Mutational analysis of a minibinder against a bacterial lysozyme

The target was a lysozyme from Pseudomonadota, a member of an enzyme class that cleaves bacterial cell walls. The site was a mostly helical surface, where a nonpolar patch including proline, leucine, valine and alanine residues was bordered by lysine and arginine. All structures and binding effects were computed in silico rather than measured.

Target sequence: MSESIRIATPLTKLSEGLRLRSYVCPAGKLTIGYGHTGYDVTPGLTITQERADALLEADLAKALAGVRKYVHVPLTAQQEAALVDFVFNLGAERLRTSTLLRLLNSGNYASVSTQLPRWVYGEVNGKAKRLPGLIVRRRANVAMWETRS

Starting binder, 76 residues: MSREQLESFLQYFDYLPPEPAAAVVAAFLLQSEDRAEARAMWRAILRELRRSDDPRKRAAYEEMIRKYDRYFADEQ

Predicted starting complex, target first:
């Protein structure tokens, strides 16, 4: 397990929460474990804690692959972990097309701390709203980004 | 209150400095819909941090008490 995945894990666990029985998330996707979605999630599915942890590790590995695919500048394990959680939450495509990535790849590491707080919107009743859970999550991402190991 | 959640909160203090870790944990728990559960979790975290031999975790305990504990008082 990558050190950045190890560092990201508690943040992602707390932010996603745990469901051992499948449910439909606000985006309309069947979801289980720590925010896991996919065709392997069926209505009525239940899993163990051990399976939820395994799915999370695999999903974080996918997020890490996305980070490493698009970030072309060196990152500390803490910085990488912050972006792993960001990509886990929002997807690699959002990272790929972001001003955050453009500035980071130009060497502007400090801008990540100001760009992350922009990613706090979800849809409520058809309208974009700042979600308190995302505000807290981005705050954790910034804290992780700014940490000296 | 889940043991898994407690462990996850305690791990923040392994990866973040005391001040930002305390702030993130407080923010997370203050947004919980279940205030009694959030208070119980807050107190469990404090208990574990206070008992630690790690100076960083003891500093986190002090930060939580000084800045945030007042928001987790019992309601009357």
């Amino acid at each position: 397990m990558s050190e950045s995945i190890r560092i990201a894990t508690p943040l992602t666990k707390l932010s996603e929460g745990l469901r051992l029985r499948s449910y439909v998330c606000p985006a309309g996707k069947l979801t289980i474990g720590y925010g896991h979605t996919g065709y392997d999630v069926t209505p009525g599915l239940t899993i163990t804690q051990e399976r939820a942890d395994a799915l999370l590790e695999a999903d974080l590995a996918k997020a890490l692959a996305g980070v490493r695919k698009y970030v072309h500048v060196p990152l500390t394990a803490q910085q990488e972990a912050a972006l792993v959680d960001f990509v886990f939450n929002l997807g690699a495509e959002r990272l790929r097309t972001s001003t955050l990535l453009r500035l980071l790849n130009s060497g502007n590491y400090a801008s990540v701390s100001t760009q992350l707080p922009r990613w706090v919107y979800g849809e409520v009743n058809g309208k974009a709203k700042r979600l308190p859970g995302l505000i807290v999550r981005r705050r954790a991402n910034v804290a992780m980004w700014e940490t000296r190991s | 209150m889940s043991r898994e959640q407690l462990e996850s909160f305690l791990q923040y203090f392994d990866y973040l400095p005391p001040e930002p870790a305390a702030a993130v944990v407080a923010a997370f728990l203050l947004q919980s819909e279940d205030r009694a559960e959030a208070r119980a979790m807050w107190r469990a975290i404090l208990r574990e941090l206070r008992r630690s031999d790690d100076p960083r975790k003891r500093a986190a305990y002090e930060e939580m008490i000084r800045k945030y504990d007042r928001y987790f008082a019992d309601e009357q």

The binder's first helix lay across target Pro10, Leu11 and Leu14, the following loop met target Ala143, Met144 and Thr147, and the second helix covered target Val136 and Ala140. Each candidate was made from and compared with the template, meaning the best design up to that point. Mutated residues always belong to the binder.

Gln5 to Asn, in the first helix, was flagged as probably tighter than the template in the predictions. Gln5 had only grazed target Leu14, whereas Asn5 rested against it, suggesting that the shorter amide fitted this edge of the patch better. The mutation was carried forward.

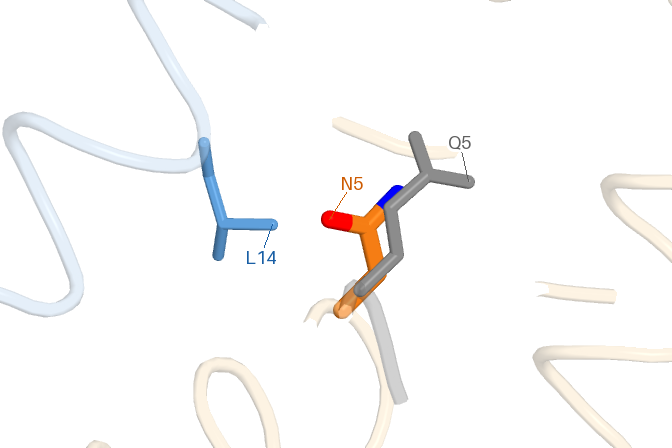
Gln5 to Asn beside target Leu14, with the old side chain gray, the new one orange and target residues blue, as in all close-ups. These views use one predicted model apiece and draw its polar contacts as dashes; the text follows the consensus of the predictions, so the two can differ.

A candidate combining Glu4 to Asp, Val24 to Ile and Ala27 to Asp was set against the template, and its predicted binding was far inferior. Glu4 had formed a salt bridge with target Lys13, although it lay near the like-charged target Asp53; Asp4 merely brushed target Gln49. In the second helix, Ile24 added target Ala143 to its contact with Ala140, and Asp27 paired with target Arg139. The lost bridge may have mattered, but no single mutation could be blamed.

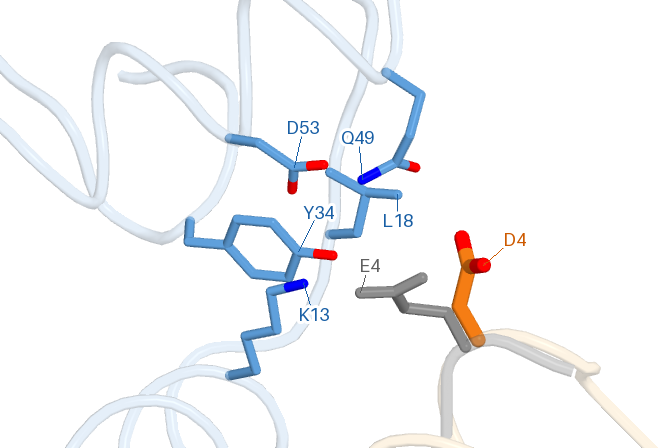
Glu4 to Asp, with target Lys13, Tyr34, Gln49 and Asp53.

With Asn5 to Phe, Phe9 to Ala and Tyr12 to Arg, the binder performed far worse than the template in the model. All three original residues had touched target Leu14, and Tyr12 also covered target Pro10 and Leu11. The candidate could not be placed reliably. Removing two aromatic rings and bringing a charge to a nonpolar surface was a plausible cause.

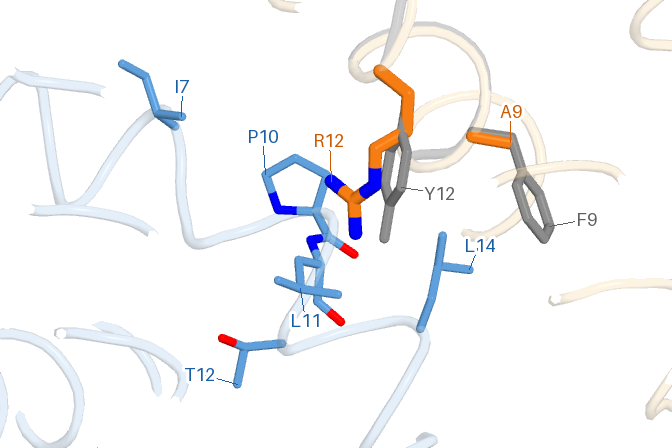
Tyr12 to Arg and Phe9 to Ala, laid onto the earlier design's pose, with target Pro10, Leu11 and Leu14.

As a result of Ala60 to Gly, much predicted affinity was lost. Neither residue, in the fourth helix, made steady contact with the target, yet binder Tyr12 lost its contact with target Pro10. Glycine favors helices less than alanine does, so the effect may have been transmitted through the binder's fold.

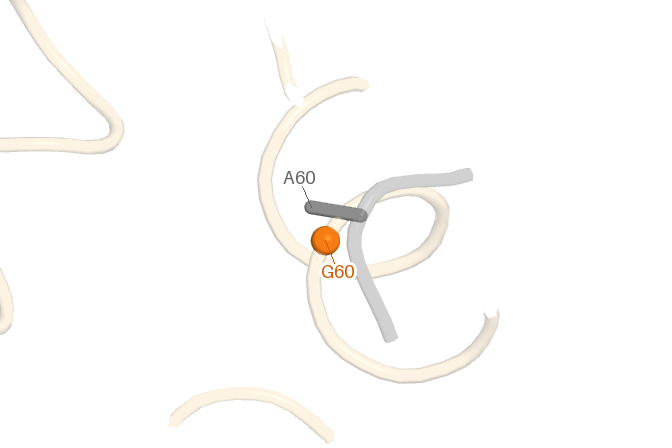
Ala60 to Gly, with no target residue near enough to be drawn.

With Ser8 to Gln, the modelled grip on the target loosened greatly. Ser8 had sat against target Pro10 and Leu14 in the middle of the first helix's binding face. The longer side chain may have been hard to accommodate among this template's neighboring residues, but the placement was too uncertain to tell.

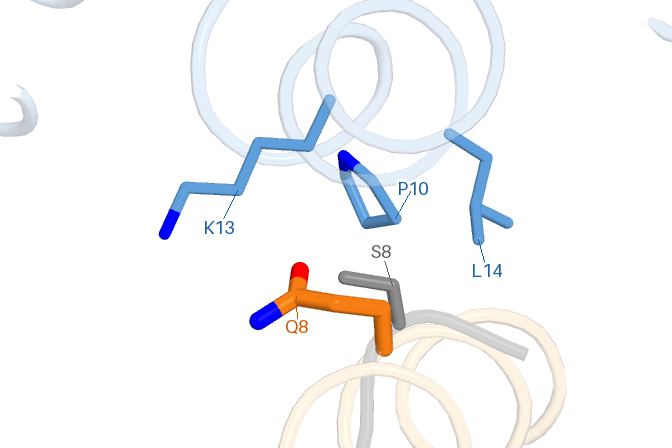
Ser8 to Gln, with target Pro10, Lys13 and Leu14.

Grafting Glu4 to Pro, Asn5 to Arg and Leu16 to Lys onto the template sharply weakened its predicted grip, and no dependable pose emerged. Proline removed the acid that paired with target Lys13, arginine replaced a contact with target Leu14, and lysine put a charge where the loop's leucine had met target Ala143 and Met144. Any of these could have contributed.

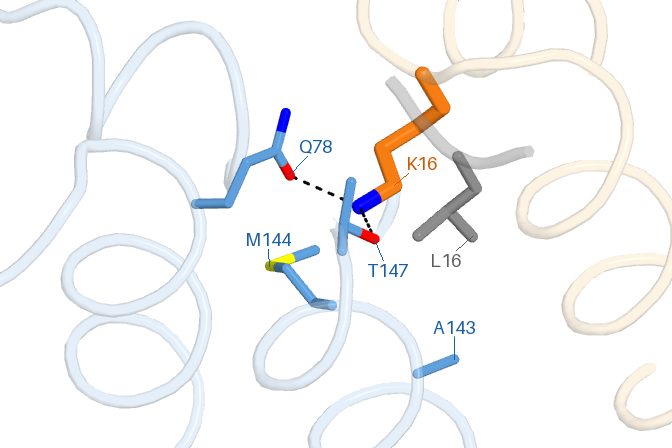
Leu16 to Lys, with target Ala143, Met144 and Thr147.

Glu4 to Asp alone was flagged as probably looser than the template in the predictions. Asp4 kept the salt bridge with target Lys13, added a hydrogen bond to target Tyr34 and no longer lay close to target Asp53. These contacts did not explain the loss, although aspartate is generally less favorable than glutamate within a helix.

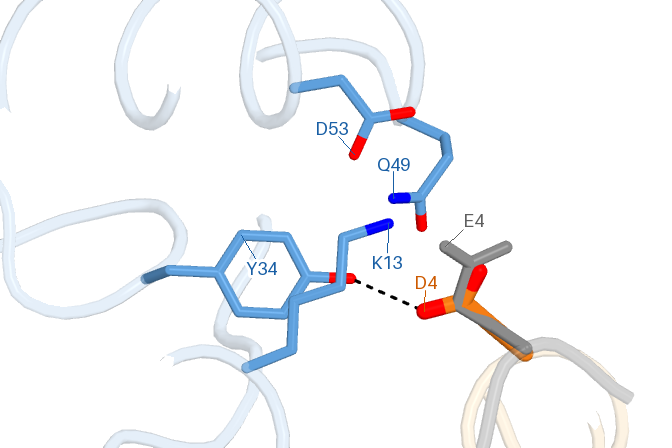
Glu4 to Asp, with target Lys13, Tyr34, Gln49 and Asp53.

When Glu4 to Met, Ala23 to Ser and Ala27 to Gly were set together against the template, computed binding was far inferior. Met4 gave up the bridge to target Lys13, Ser23 remained as marginal to target Arg139 as alanine had been, and Gly27 almost lost touch with target Val136. Binder Phe28 gained target Ser15, while Asn5 left target Leu14. The thinner interface and a less stable second helix were both possible causes.

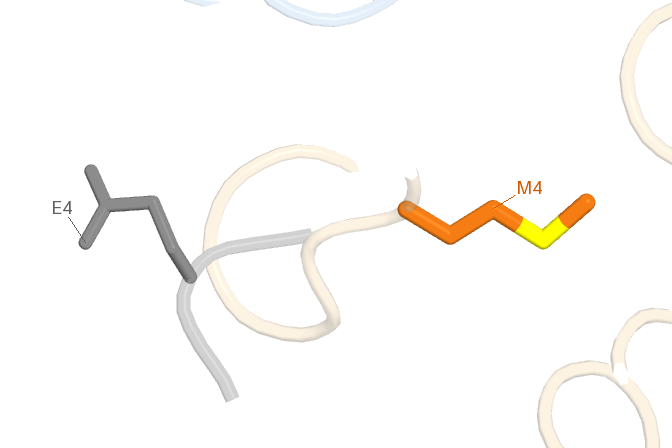
Glu4 to Met, with the old binder laid onto the new pose and no target residue near enough to be drawn.

The Phe9 to Gln candidate was predicted to perform far worse than the template. Phe9 had leaned on target Leu14, and with the polar amide the model could not settle on a pose. This single mutation suggested that the ring was important for covering the leucine, supporting the binder's fold, or both.

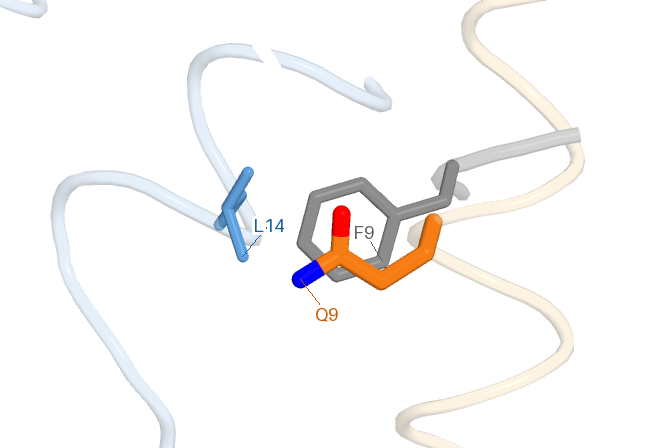
Phe9 to Gln beside target Leu14.

As a result of Phe9 to Leu, Pro20 to Tyr and Val24 to Ile, predicted affinity fell steeply. The original residues had contacted target Leu14, Ala143 (only lightly) and Ala140, respectively, and the candidate's position was unreliable. It lost the ring at position 9 and enlarged two side chains facing the target's alanines, so a poorer fit of shapes was plausible.

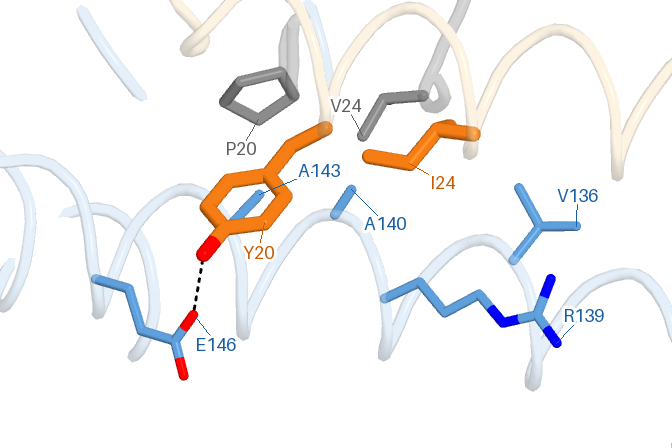
Val24 to Ile and Pro20 to Tyr, with target Val136, Arg139, Ala140 and Ala143.

With Ala27 to Leu, the computed grip loosened markedly. Leu27 kept alanine's contact with target Val136 and also reached target Arg139. The extra contact brought no benefit, perhaps because a bulky nonpolar group crowded the arginine without complementing its charge.

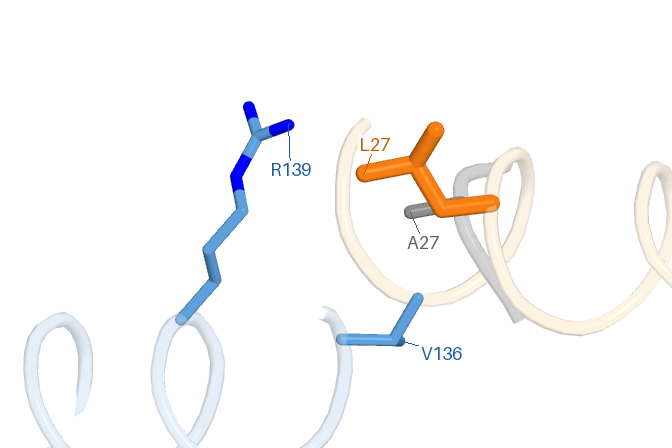
Ala27 to Leu, with target Val136 and Arg139.

Grafting Phe28 to Gln onto the template greatly loosened its modelled grip. From the second helix, Phe28 had spanned target Leu11 and Val136, linking the two halves of the nonpolar patch. The candidate had no trustworthy pose, consistent with a need for a large hydrophobic side chain here.

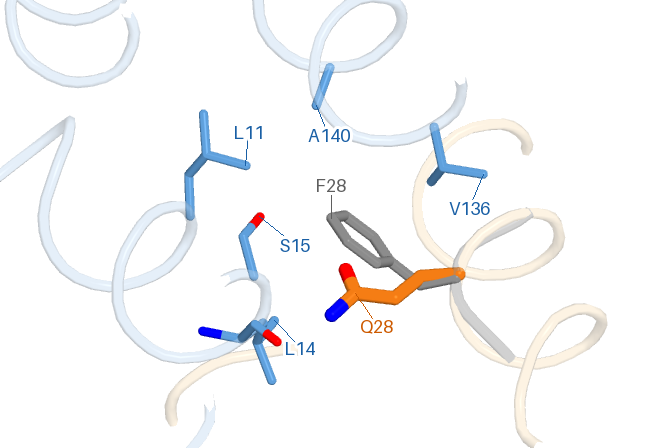
Phe28 to Gln, laid onto the earlier design's pose, with target Leu11, Leu14 and Val136.

The combination of Ser8 to Gln, Tyr12 to Leu and Ala27 to Asp was flagged as probably tighter than the template in the predictions. Gln8 retained target Pro10 and Leu14 and extended to Lys13, while Leu12 covered target Pro10, Leu11 and Leu14 as tyrosine had. Asp27 stayed on target Val136 and formed a salt bridge with Arg139, and binder Tyr15 gained target Arg6. Since Gln8 alone had been harmful, its effect depended on context; the smaller residue one helical turn away, at position 12, may have made room for it. The gain could not be assigned to one mutation, and all three were carried forward.

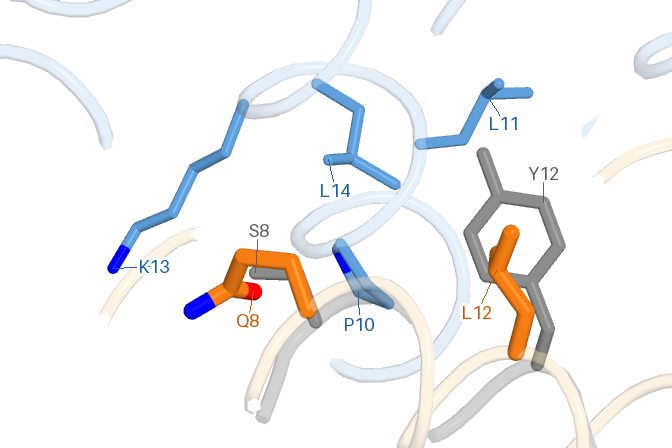
Tyr12 to Leu and Ser8 to Gln, with target Pro10, Leu11, Lys13 and Leu14.

A candidate with Asn5 to Tyr, Gln8 to Leu and Tyr15 to Ile was set against the new template, and its predicted binding was far inferior. Tyr5 and Leu8 kept their predecessors' partners, but Ile15 held only target Pro10, losing Arg6, Ile7 and a backbone hydrogen bond to Gln78. The binder shifted, bringing Leu16, Pro17 and Pro20 onto target Ala140 or Ala143. These gains apparently did not offset the losses, which included the Asp27 salt bridge and contacts from Pro17 to target Thr147 and Val24 to target Ala140.

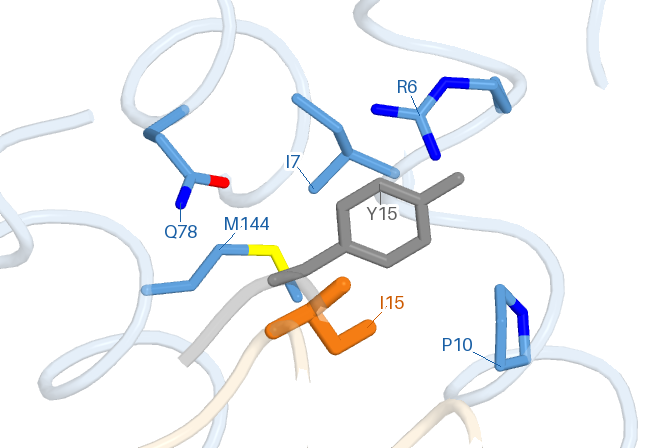
Tyr15 to Ile, with target Arg6, Ile7, Pro10 and Gln78.

The Phe9 to Lys candidate performed worse than the template in the model. Lys9 still touched target Leu14, but the pose moved: binder Asn5 left that leucine, and Gln8 left both it and target Pro10. Tyr15 gained a hydrogen bond to target Arg6, and the loop gained target Ala140 and Ala143. A flexible, charged chain seemed less able than the ring to keep the first helix seated.

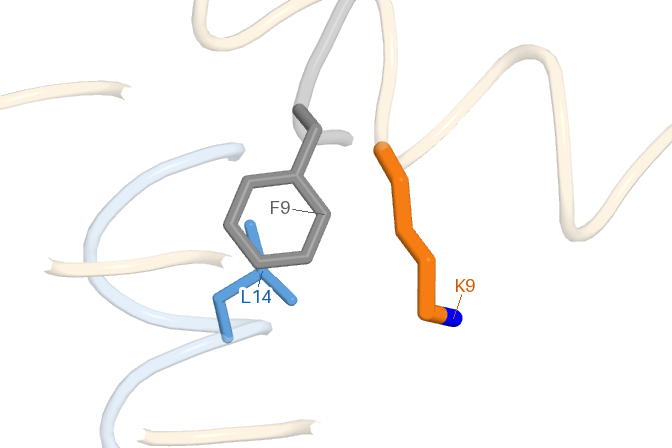
Phe9 to Lys beside target Leu14.

As a result of Leu6 to Lys, Tyr15 to Val and Ala23 to Arg, predicted affinity was neither clearly gained nor lost, and the template was retained. Position 6 stayed off the interface. Val15 gave up target Arg6 and Pro10 but kept Ile7 and the backbone hydrogen bond to Gln78, while Arg23 approached the like-charged target Arg139. The tyrosine ring appeared dispensable here, although opposing effects could have cancelled.

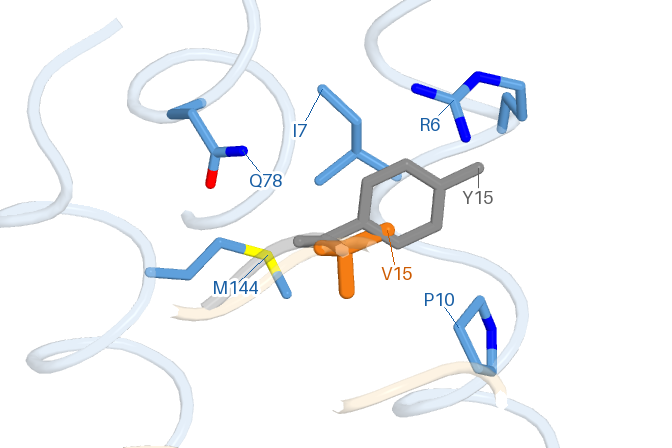
Tyr15 to Val, with target Arg6, Ile7, Pro10 and Gln78.

With Val24 to Leu, the modelled grip loosened. Both residues contacted target Ala140, but binder Tyr15 lost target Arg6. The longer side chain may have fitted less well against the flat alanine surface, although the contacts offered little explanation.

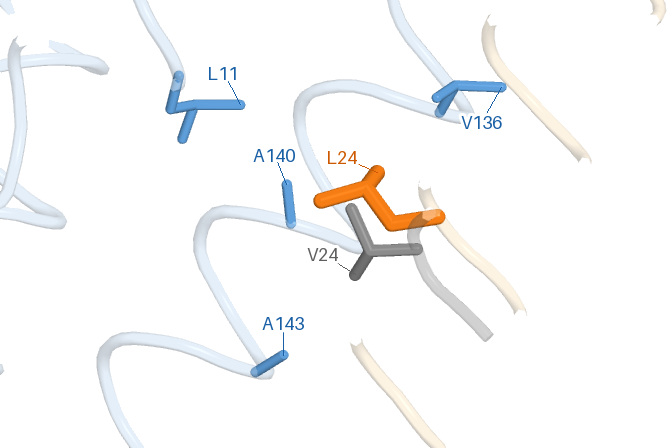
Val24 to Leu, with target Leu11, Val136, Ala140 and Ala143.

Grafting Glu7 to Arg, Tyr15 to Val and Ala23 to Arg onto the template left its predicted grip essentially unchanged, and none was kept. Position 7 had no steady target contact with either charge. Val15 again exchanged tyrosine's broad coverage for target Ile7 and the backbone bond to Gln78, and Arg23 again lay near target Arg139. The repeat suggested that this pair was tolerated.

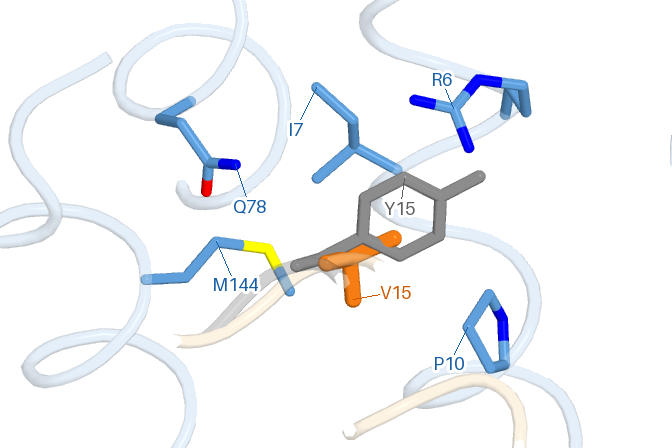
Tyr15 to Val, with target Arg6, Ile7, Pro10 and Gln78.

The best design overall carried Gln5 to Asn, Ser8 to Gln, Tyr12 to Leu and Ala27 to Asp. It was predicted to bind far better than the starting design, with a confidently modelled interface.

Final binder: MSRENLEQFLQLFDYLPPEPAAAVVADFLLQSEDRAEARAMWRAILRELRRSDDPRKRAAYEEMIRKYDRYFADEQ

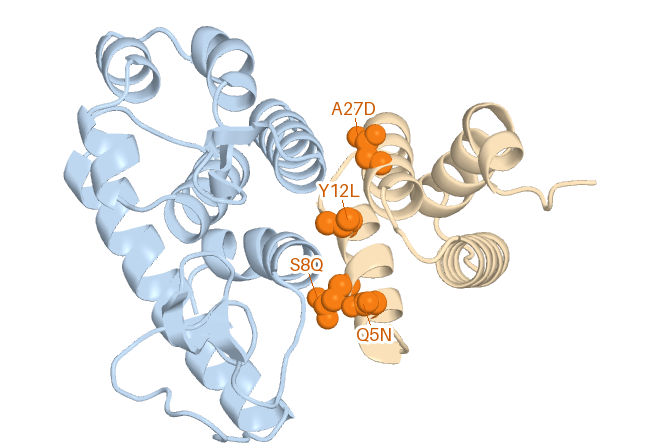
The final complex, with the target pale blue, the binder pale orange and side chains that differ from the start as orange spheres.

Overall, the predictions favored close nonpolar coverage of target Pro10, Leu11, Leu14 and Val136. Binder Phe9 and Phe28 were best kept, with Leu12 on the same patch and compact Val24 against target Ala140. Leu16 and Pro17 covered target Ala143, Met144 and Thr147, and Gln31 hydrogen-bonded to the backbone of target Gly133, although none of these was tested alone. The rim favored polar side chains: Asn5 beside target Leu14, and Gln8 near target Lys13 together with Leu12 and an Asp27 paired with target Arg139. Glutamate was preferred to aspartate at position 4, although it was not among the final contacts. Position 15 accepted tyrosine or, alongside other mutations, valine, both retaining the backbone bond to target Gln78. The predictions disfavored polar or charged replacements for the two phenylalanines, leucine at positions 24 and 27, Gln8 without its accompanying mutations, and glycine at position 60, even though it lay away from the target.